Minibinder edits against a Solirubrobacterales MaoC-like domain-containing protein

Target sequence: MTTGWRAFPEVTHVIGRTEIDRYAELSGDYNPLHMDPEYAEATSFGSVIAHGPIGLQTLFEAVSTWMGGDGVPAGVRIDVIYRGPVRIGDAVTCRAEDVSDHAGDLVVQARCTNQDGGEVLQGLVVVPRHLAPRAD

Starting binder, 82 residues: KYTKFLQLFFKGLEIFKEYVEESGSYDFPITDDGEVDEKKLNKLQLKAFKKLKKLFSDNGMLDEPLKEFFKELKKVIEYNKQ

Predicted starting complex, target first:
Amino acid sequence: MTTGWRAFPEVTHVIGRTEIDRYAELSGDYNPLHMDPEYAEATSFGSVIAHGPIGLQTLFEAVSTWMGGDGVPAGVRIDVIYRGPVRIGDAVTCRAEDVSDHAGDLVVQARCTNQDGGEVLQGLVVVPRHLAPRAD
Amino acid sequence: KYTKFLQLFFKGLEIFKEYVEESGSYDFPITDDGEVDEKKLNKLQLKAFKKLKKLFSDNGMLDEPLKEFFKELKKVIEYNKQ
């Protein structure tokens, strides 16, 4: 158990069309999988899906909040595994699935899911002992 | 409204877009792990790289978030070259 450490926050974001449109404009990625409902309906996804980084925001905001709100300090590692799509209107929630102490390093297995329980991504967050956020 | 992370990502993409407009090229050497070797950058690439580092550093996101940004930027580069 990780007694004495700050609890990892539960963070939720609702994903909208504006994120997708802005990402496309800035990146040039107008792939119809992201842009065209009729095209996307015919794919195995069945609907428009967001570009990868749009779903990632929830994990990084959760980590930043957990660390005190000033970002992600040097020395913190975050390994991301994309698990499933994010669709327009999805409420993506990031929470800790497991928190463990490995020789003083704090290890969080973070999981982001949509409103239907579908897995969006996993984050393995490793915080060196000297950076680990203490409970108030 | 966007999270602070996504706002940072979008600002990073804006910096890269300015580089593309200024240089006329999507070329920007990035490793599969999201690393950038300054010694391999030309003048305009180095200017953009320094702006990106400053942007992420000023927001407390220099290490892993910047690395993740570069991983995604590599995909953006590949998409636009094809």

The site combines helical surface with neighbouring strands and loops. The binder's first helix lies against target E19, R22, Y23, L26, P53 and Q57. Its third helix runs from target R77 and F60 toward the loop at G28 to N31, and the binder loop just before that helix follows target G71 to G75. All structures and changes in binding here come from computation, with nothing measured. Every edit is to the binder, and each mutant is built on and compared with the incumbent, the best design so far.

D63→E + N80→H comes out ahead of the starting design in the prediction and becomes the incumbent. Binder E63, in the loop, keeps the aspartate's contact with target A74 and its hydrogen bond to the G75 backbone. In the third helix, H80 still bonds to the target's S27 backbone and adds contact with G28, while binder Y79 loses that contact and its bond to the N31 backbone. The imidazole may cover this target loop better, but neither edit is tested alone.

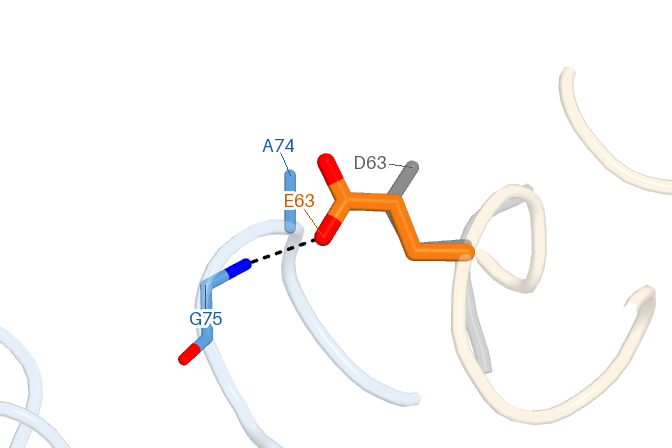
D63→E beside target A74 and G75, with the old side chain in gray, the new one in orange and target residues in blue. Only one of the repeated predictions is pictured each time, with dashes for its possible hydrogen bonds; a bond that most other predictions lack is treated as absent in the text.

F5→W + E72→R + Y79→W falls behind in the prediction. Binder W5 meets the same target residues as the phenylalanine, L56, Q57 and F60, and W79 adds a hydrogen bond to the target's G28 backbone. In the third helix, R72 gives up the glutamate's hydrogen bond to target Y82 and its contact with L56. A carboxylate is a good acceptor for a tyrosine hydroxyl and arginine is not, which could account for the setback.

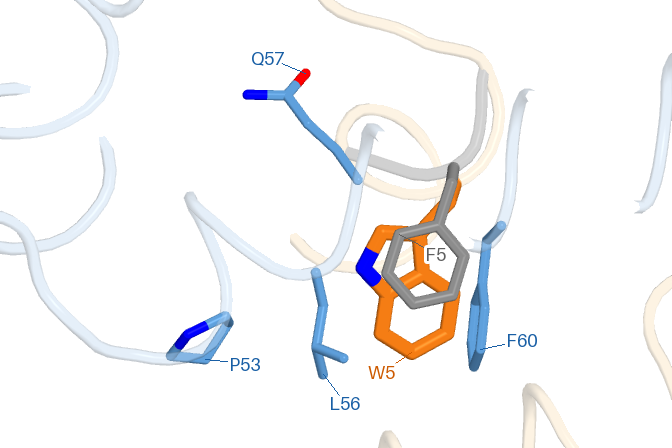
F5→W with target P53, L56, Q57 and F60.

With F5→R + K17→A, the prediction puts the mutant far behind. It cannot be placed on the target with confidence, so its contacts are unknown. Binder K17 only grazes target E25 and L26, whereas F5 rests against L56, Q57 and F60. Putting a charge on that largely nonpolar patch is the likelier cause.

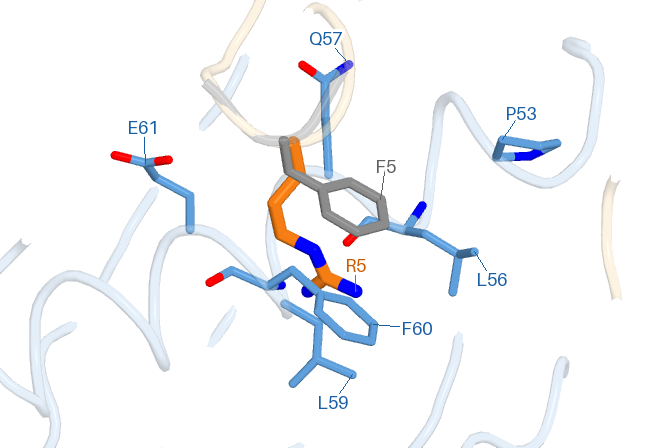
F5→R, laid onto the earlier design's pose, near target L56, Q57, F60 and E61.

Y2→Q + F10→M comes out about level in the prediction, and the incumbent stays. Binder Q2, in the N-terminal loop, touches target E19 as the tyrosine does. In the first helix, M10 takes over the phenylalanine's contacts with target R22, Y23 and L26. A flexible nonpolar chain seems able to stand in for the ring here.

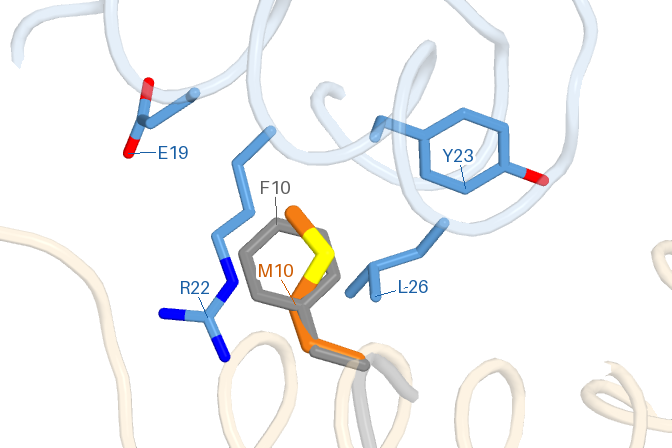
F10→M with target E19, R22, Y23 and L26.

The mutant T3→H + L6→N + K17→W is predicted to land far behind. Binder H3 stays close to target Q57 but loses the threonine's hydrogen bonding to it. N6 bonds to Q57 instead, while dropping the leucine's contact with target E19. W17 reaches target S27 and bonds to the L26 backbone. These new polar contacts may be poor compensation for losing the hydroxyl at position 3 and the nonpolar surface at 6.

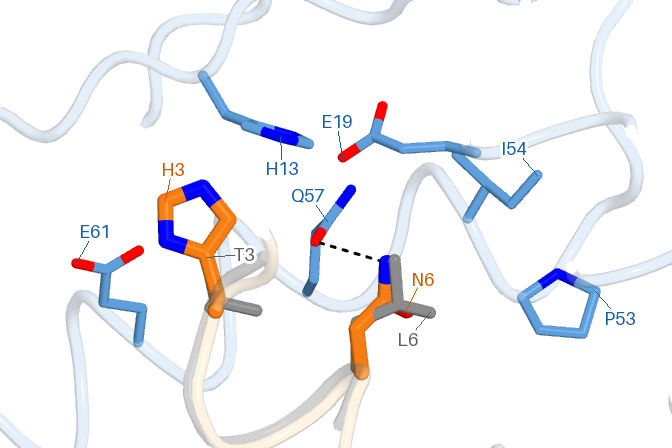
T3→H + L6→N near target H13, E19, Q57 and E61.

T3→S + F16→Y + L41→A moves ahead in the prediction, and all three edits are carried forward. Binder S3 keeps a hydroxyl and the side-chain hydrogen bond to target Q57, though the backbone bond to Q57 goes. The backbone of binder F5 gains a bond to target E61. Positions 16 and 41 have no lasting target contact before or after. The smaller serine may let the start of the first helix settle differently, although the other edits could act through the binder's fold.

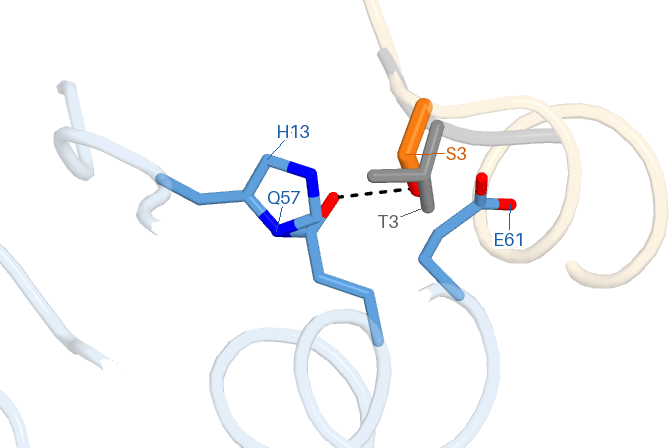
T3→S with target H13, Q57 and E61.

For Y2→F + L6→Q + K75→D, the predicted result is behind the incumbent. Binder F2 adds target T18 to the tyrosine's contacts with E19 and R22. Q6, like asparagine before it, bonds to target Q57 and lets go of E19. In the third helix, D75 loses the lysine's faint contact with target Y82. Replacing leucine with an amide is again a plausible cost.

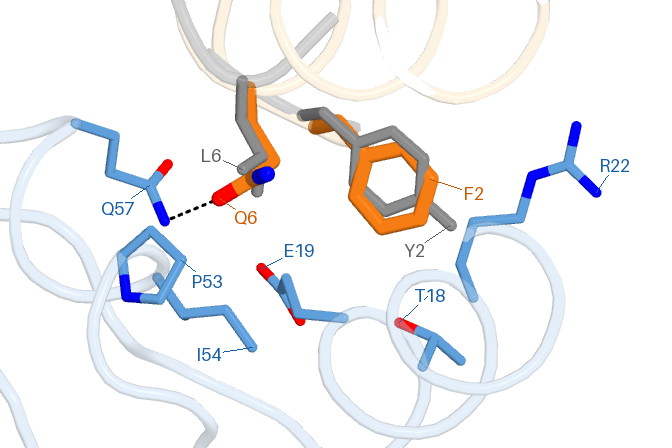
L6→Q + Y2→F near target T18, E19, R22 and Q57.

E72→F + Y79→H comes out behind in the prediction. Binder F72 lies against target G52, P53 and Y82 but cannot accept the tyrosine's hydrogen bond, which passes to binder E68. H79 bonds to the target's G28 backbone and loses N31. Farther off, binder L62 loses its backbone pairing with target V72. Extra nonpolar surface at position 72 does not seem to offset these losses.

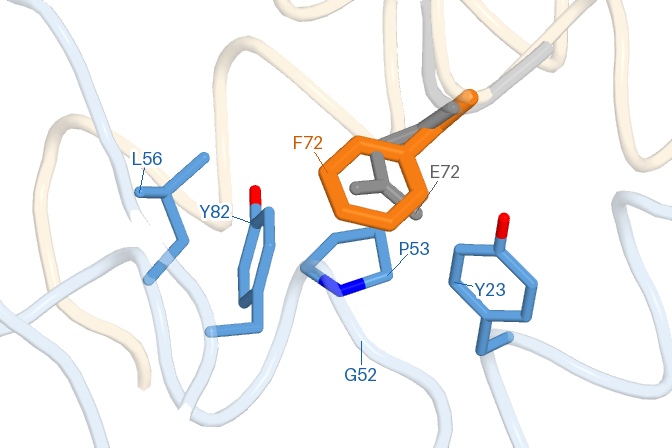
E72→F with target G52, P53, L56 and Y82.

The prediction leaves L6→E + L62→M + E63→D far behind. Binder M62 and D63 preserve their predecessors' contacts along target V72 to G75. E6 gains a hydrogen bond to target Q57 but brings its carboxylate close to target E19. Repulsion between these acids, where leucine offers a neutral surface, is the most evident explanation.

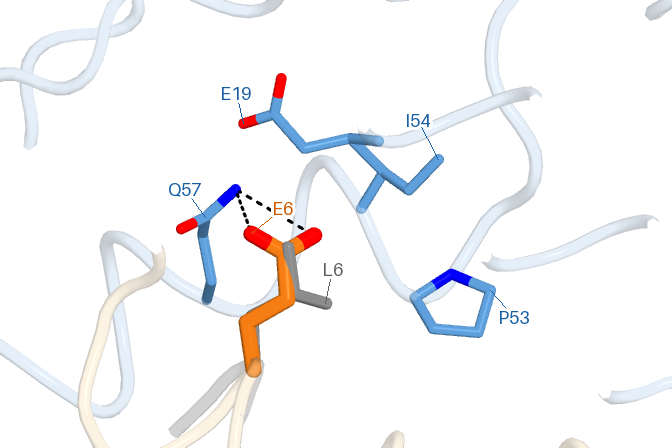
L6→E with target E19, P53, I54 and Q57.

K17→M + E63→R + E64→K also ends up far behind in the prediction. Binder M17 only brushes target L26, and R63 loses the hydrogen bond to the target's G75 backbone. At the start of the third helix, K64 turns a like-charge approach to target D79 into a salt bridge, but loses contact with R77. The broken bond to G75, or new positive charges near target R77, may outweigh that salt bridge.

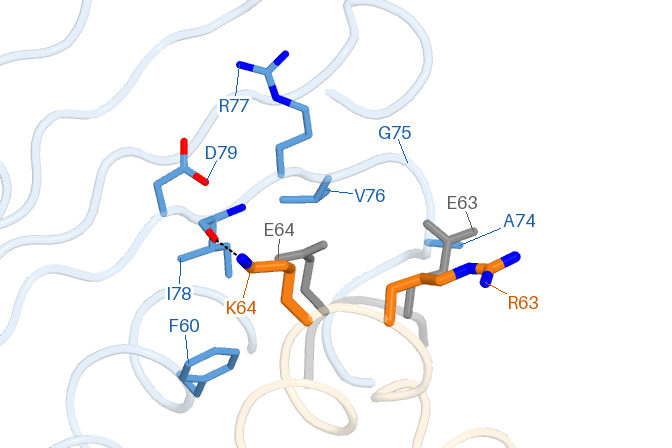
E64→K + E63→R near target A74, G75, R77, I78 and D79.

L13→M + K17→H + E68→K trails the incumbent in the prediction. Binder M13 keeps the leucine's contacts with target Y23, L26 and S27, and H17 bonds to the backbone of L26 and S27. In the third helix, K68 leaves target L56, stays on F60, reaches V80 and bonds to the I78 backbone, a partner that binder E64 loses. Lysine still places a charge among nonpolar residues, so its new contacts may bring little benefit.

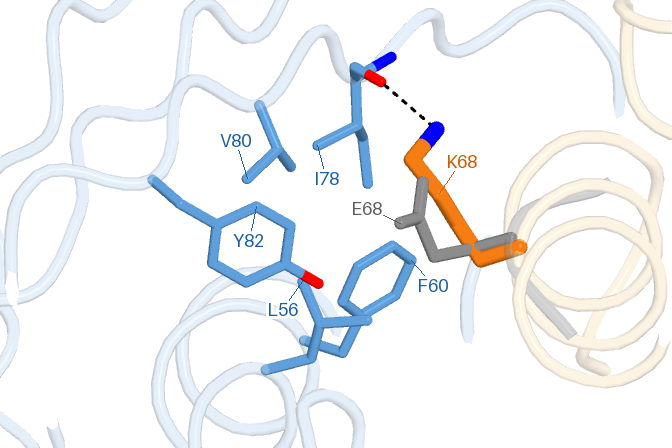
E68→K with target L56, F60, I78 and V80.

L6→F + E68→R + H80→Y comes out behind in the prediction, despite broader contacts at every edited position. Binder F6 spreads onto target Y23, P53 and I54, R68 adds V80, and Y80 adds a bond to the G28 backbone. Meanwhile binder K4 and F5 lose their backbone bonds to target E61, and F5 leaves L56. The larger ring at position 6 may push the start of the helix out of place.

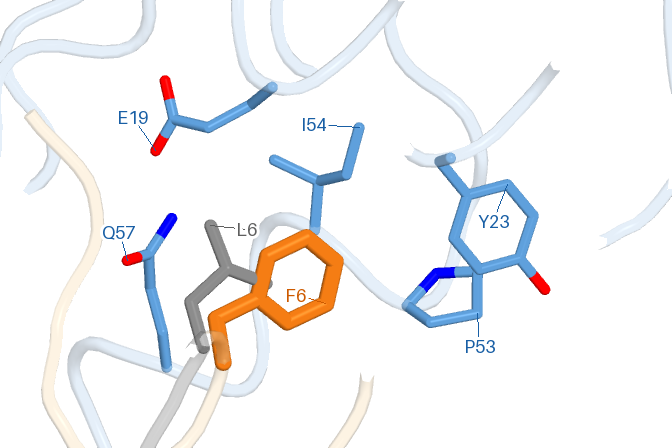
L6→F with target E19, Y23, P53, I54 and Q57.

In the prediction, F9→V + D33→E + E68→M comes out ahead and takes over as the incumbent. Binder M68 keeps target L56 and F60 and adds V80, as arginine does, but without a charge, which probably suits this nonpolar patch. In the first helix, V9 retains only a trace of the phenylalanine's contact with target Y23 and P53, while binder L6 gains I54. Binder H80 shifts its backbone partner from target S27 to G28. Loop position 33 stays clear of the target. Methionine is an appealing explanation, but closer seating around the smaller valine could also contribute.

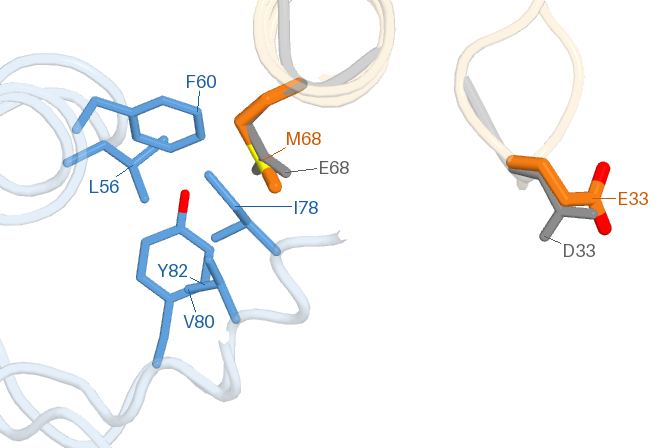
E68→M + D33→E, with target L56, F60, I78, V80 and Y82 drawn.

Y2→L + Y26→I slips behind in the prediction. Binder L2 still touches target E19, and I26, in a binder loop, loses the tyrosine's slight contact with target S27 and G28. Elsewhere, binder F5 loses its backbone bond to target E61, and Y79 leaves D29. The small changes at the edited positions do not clearly explain the result.

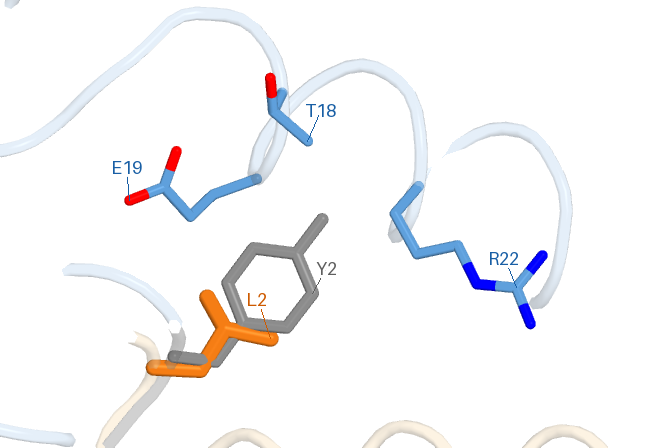
Y2→L with target T18, E19 and R22.

The prediction places Y26→M + E72→N + Y79→F behind the incumbent. Binder M26 just grazes target S27. The shorter N72 keeps only target P53, losing G52, L56 and the hydrogen bond to Y82. F79 keeps target N31 but loses D29 and Y30. A weaker hold by the third helix is a likely cause, and either of its edits could be responsible.

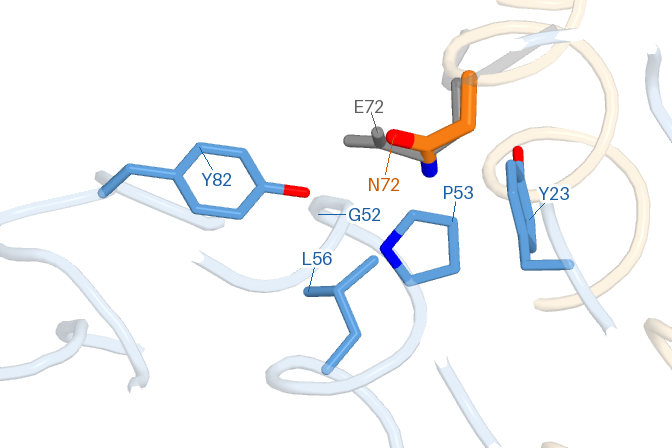
E72→N with target G52, P53, L56 and Y82.

F10→L + E14→D + Y26→L comes out behind in the prediction. Binder L10 keeps target R22, Y23 and L26 but loses E19, and binder L26 has no lasting target contact. In the first helix, D14 loses the glutamate's salt bridge with target R22 and most of its contact with target L26. Aspartate has the same charge but is probably too short to reach the arginine.

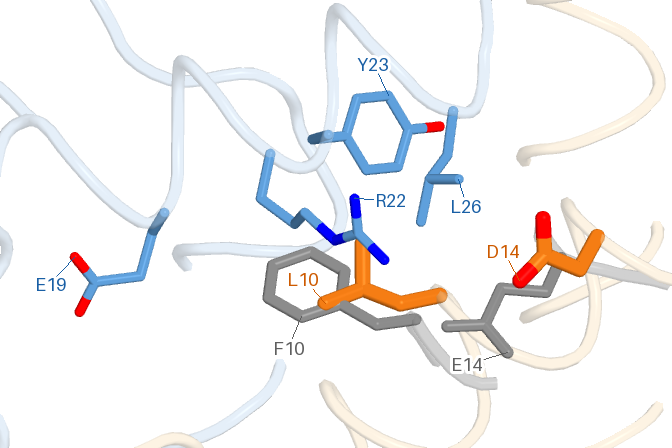
F10→L + E14→D with target E19, R22, Y23 and L26.

The best design overall carries T3→S + F9→V + F16→Y + D33→E + L41→A + D63→E + E68→M + N80→H. It comes out far ahead of the starting binder in the prediction, with a confidently modelled interface.

Final sequence: KYSKFLQLVFKGLEIYKEYVEESGSYDFPITDEGEVDEKKANKLQLKAFKKLKKLFSDNGMLEEPLKMFFKELKKVIEYHKQ

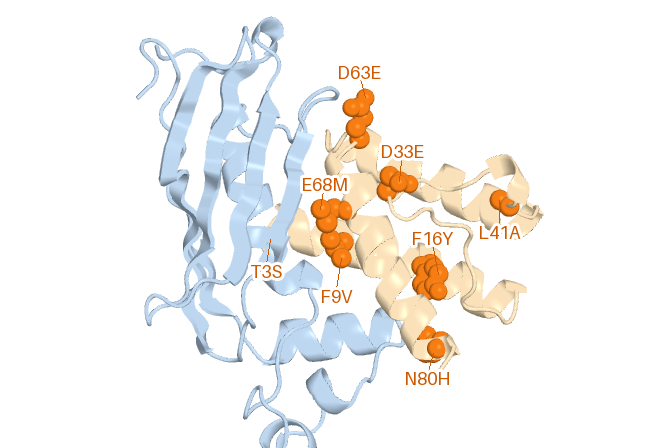
The final complex, with the target in pale blue, the binder in pale orange and side chains that differ from the start as orange spheres.

For this target, the predictions favor uncharged, nonpolar side chains at the core of the interface: binder F5 and M68 over target L56 and F60, L6 between target E19, I54 and Q57, and F10 or methionine, alongside L13, against target Y23 and L26. Around these they favor a small hydroxyl at binder position 3 for target Q57, and glutamates at 14 for target R22, at 63 for the G75 backbone and at 72 for Y82. Binder G60 and L62 pair with the target's V72 backbone, while Y79 and H80 cover the target loop from G28 to N31.

The predictions argue against arginine at binder position 5, polar or bulkier replacements for L6, a charge at 68, a shorter acid at 14, and positive charges at 63 and 64 together. Mutants that replace binder K17 or Y26 also fall behind, although both residues lie at the fringe of the site. These preferences are inferred from combined edits, and the effects of E72 and Y79 in particular are never separated. An added hydrogen bond or salt bridge is no guarantee of better predicted binding, especially when existing contacts are lost along with it.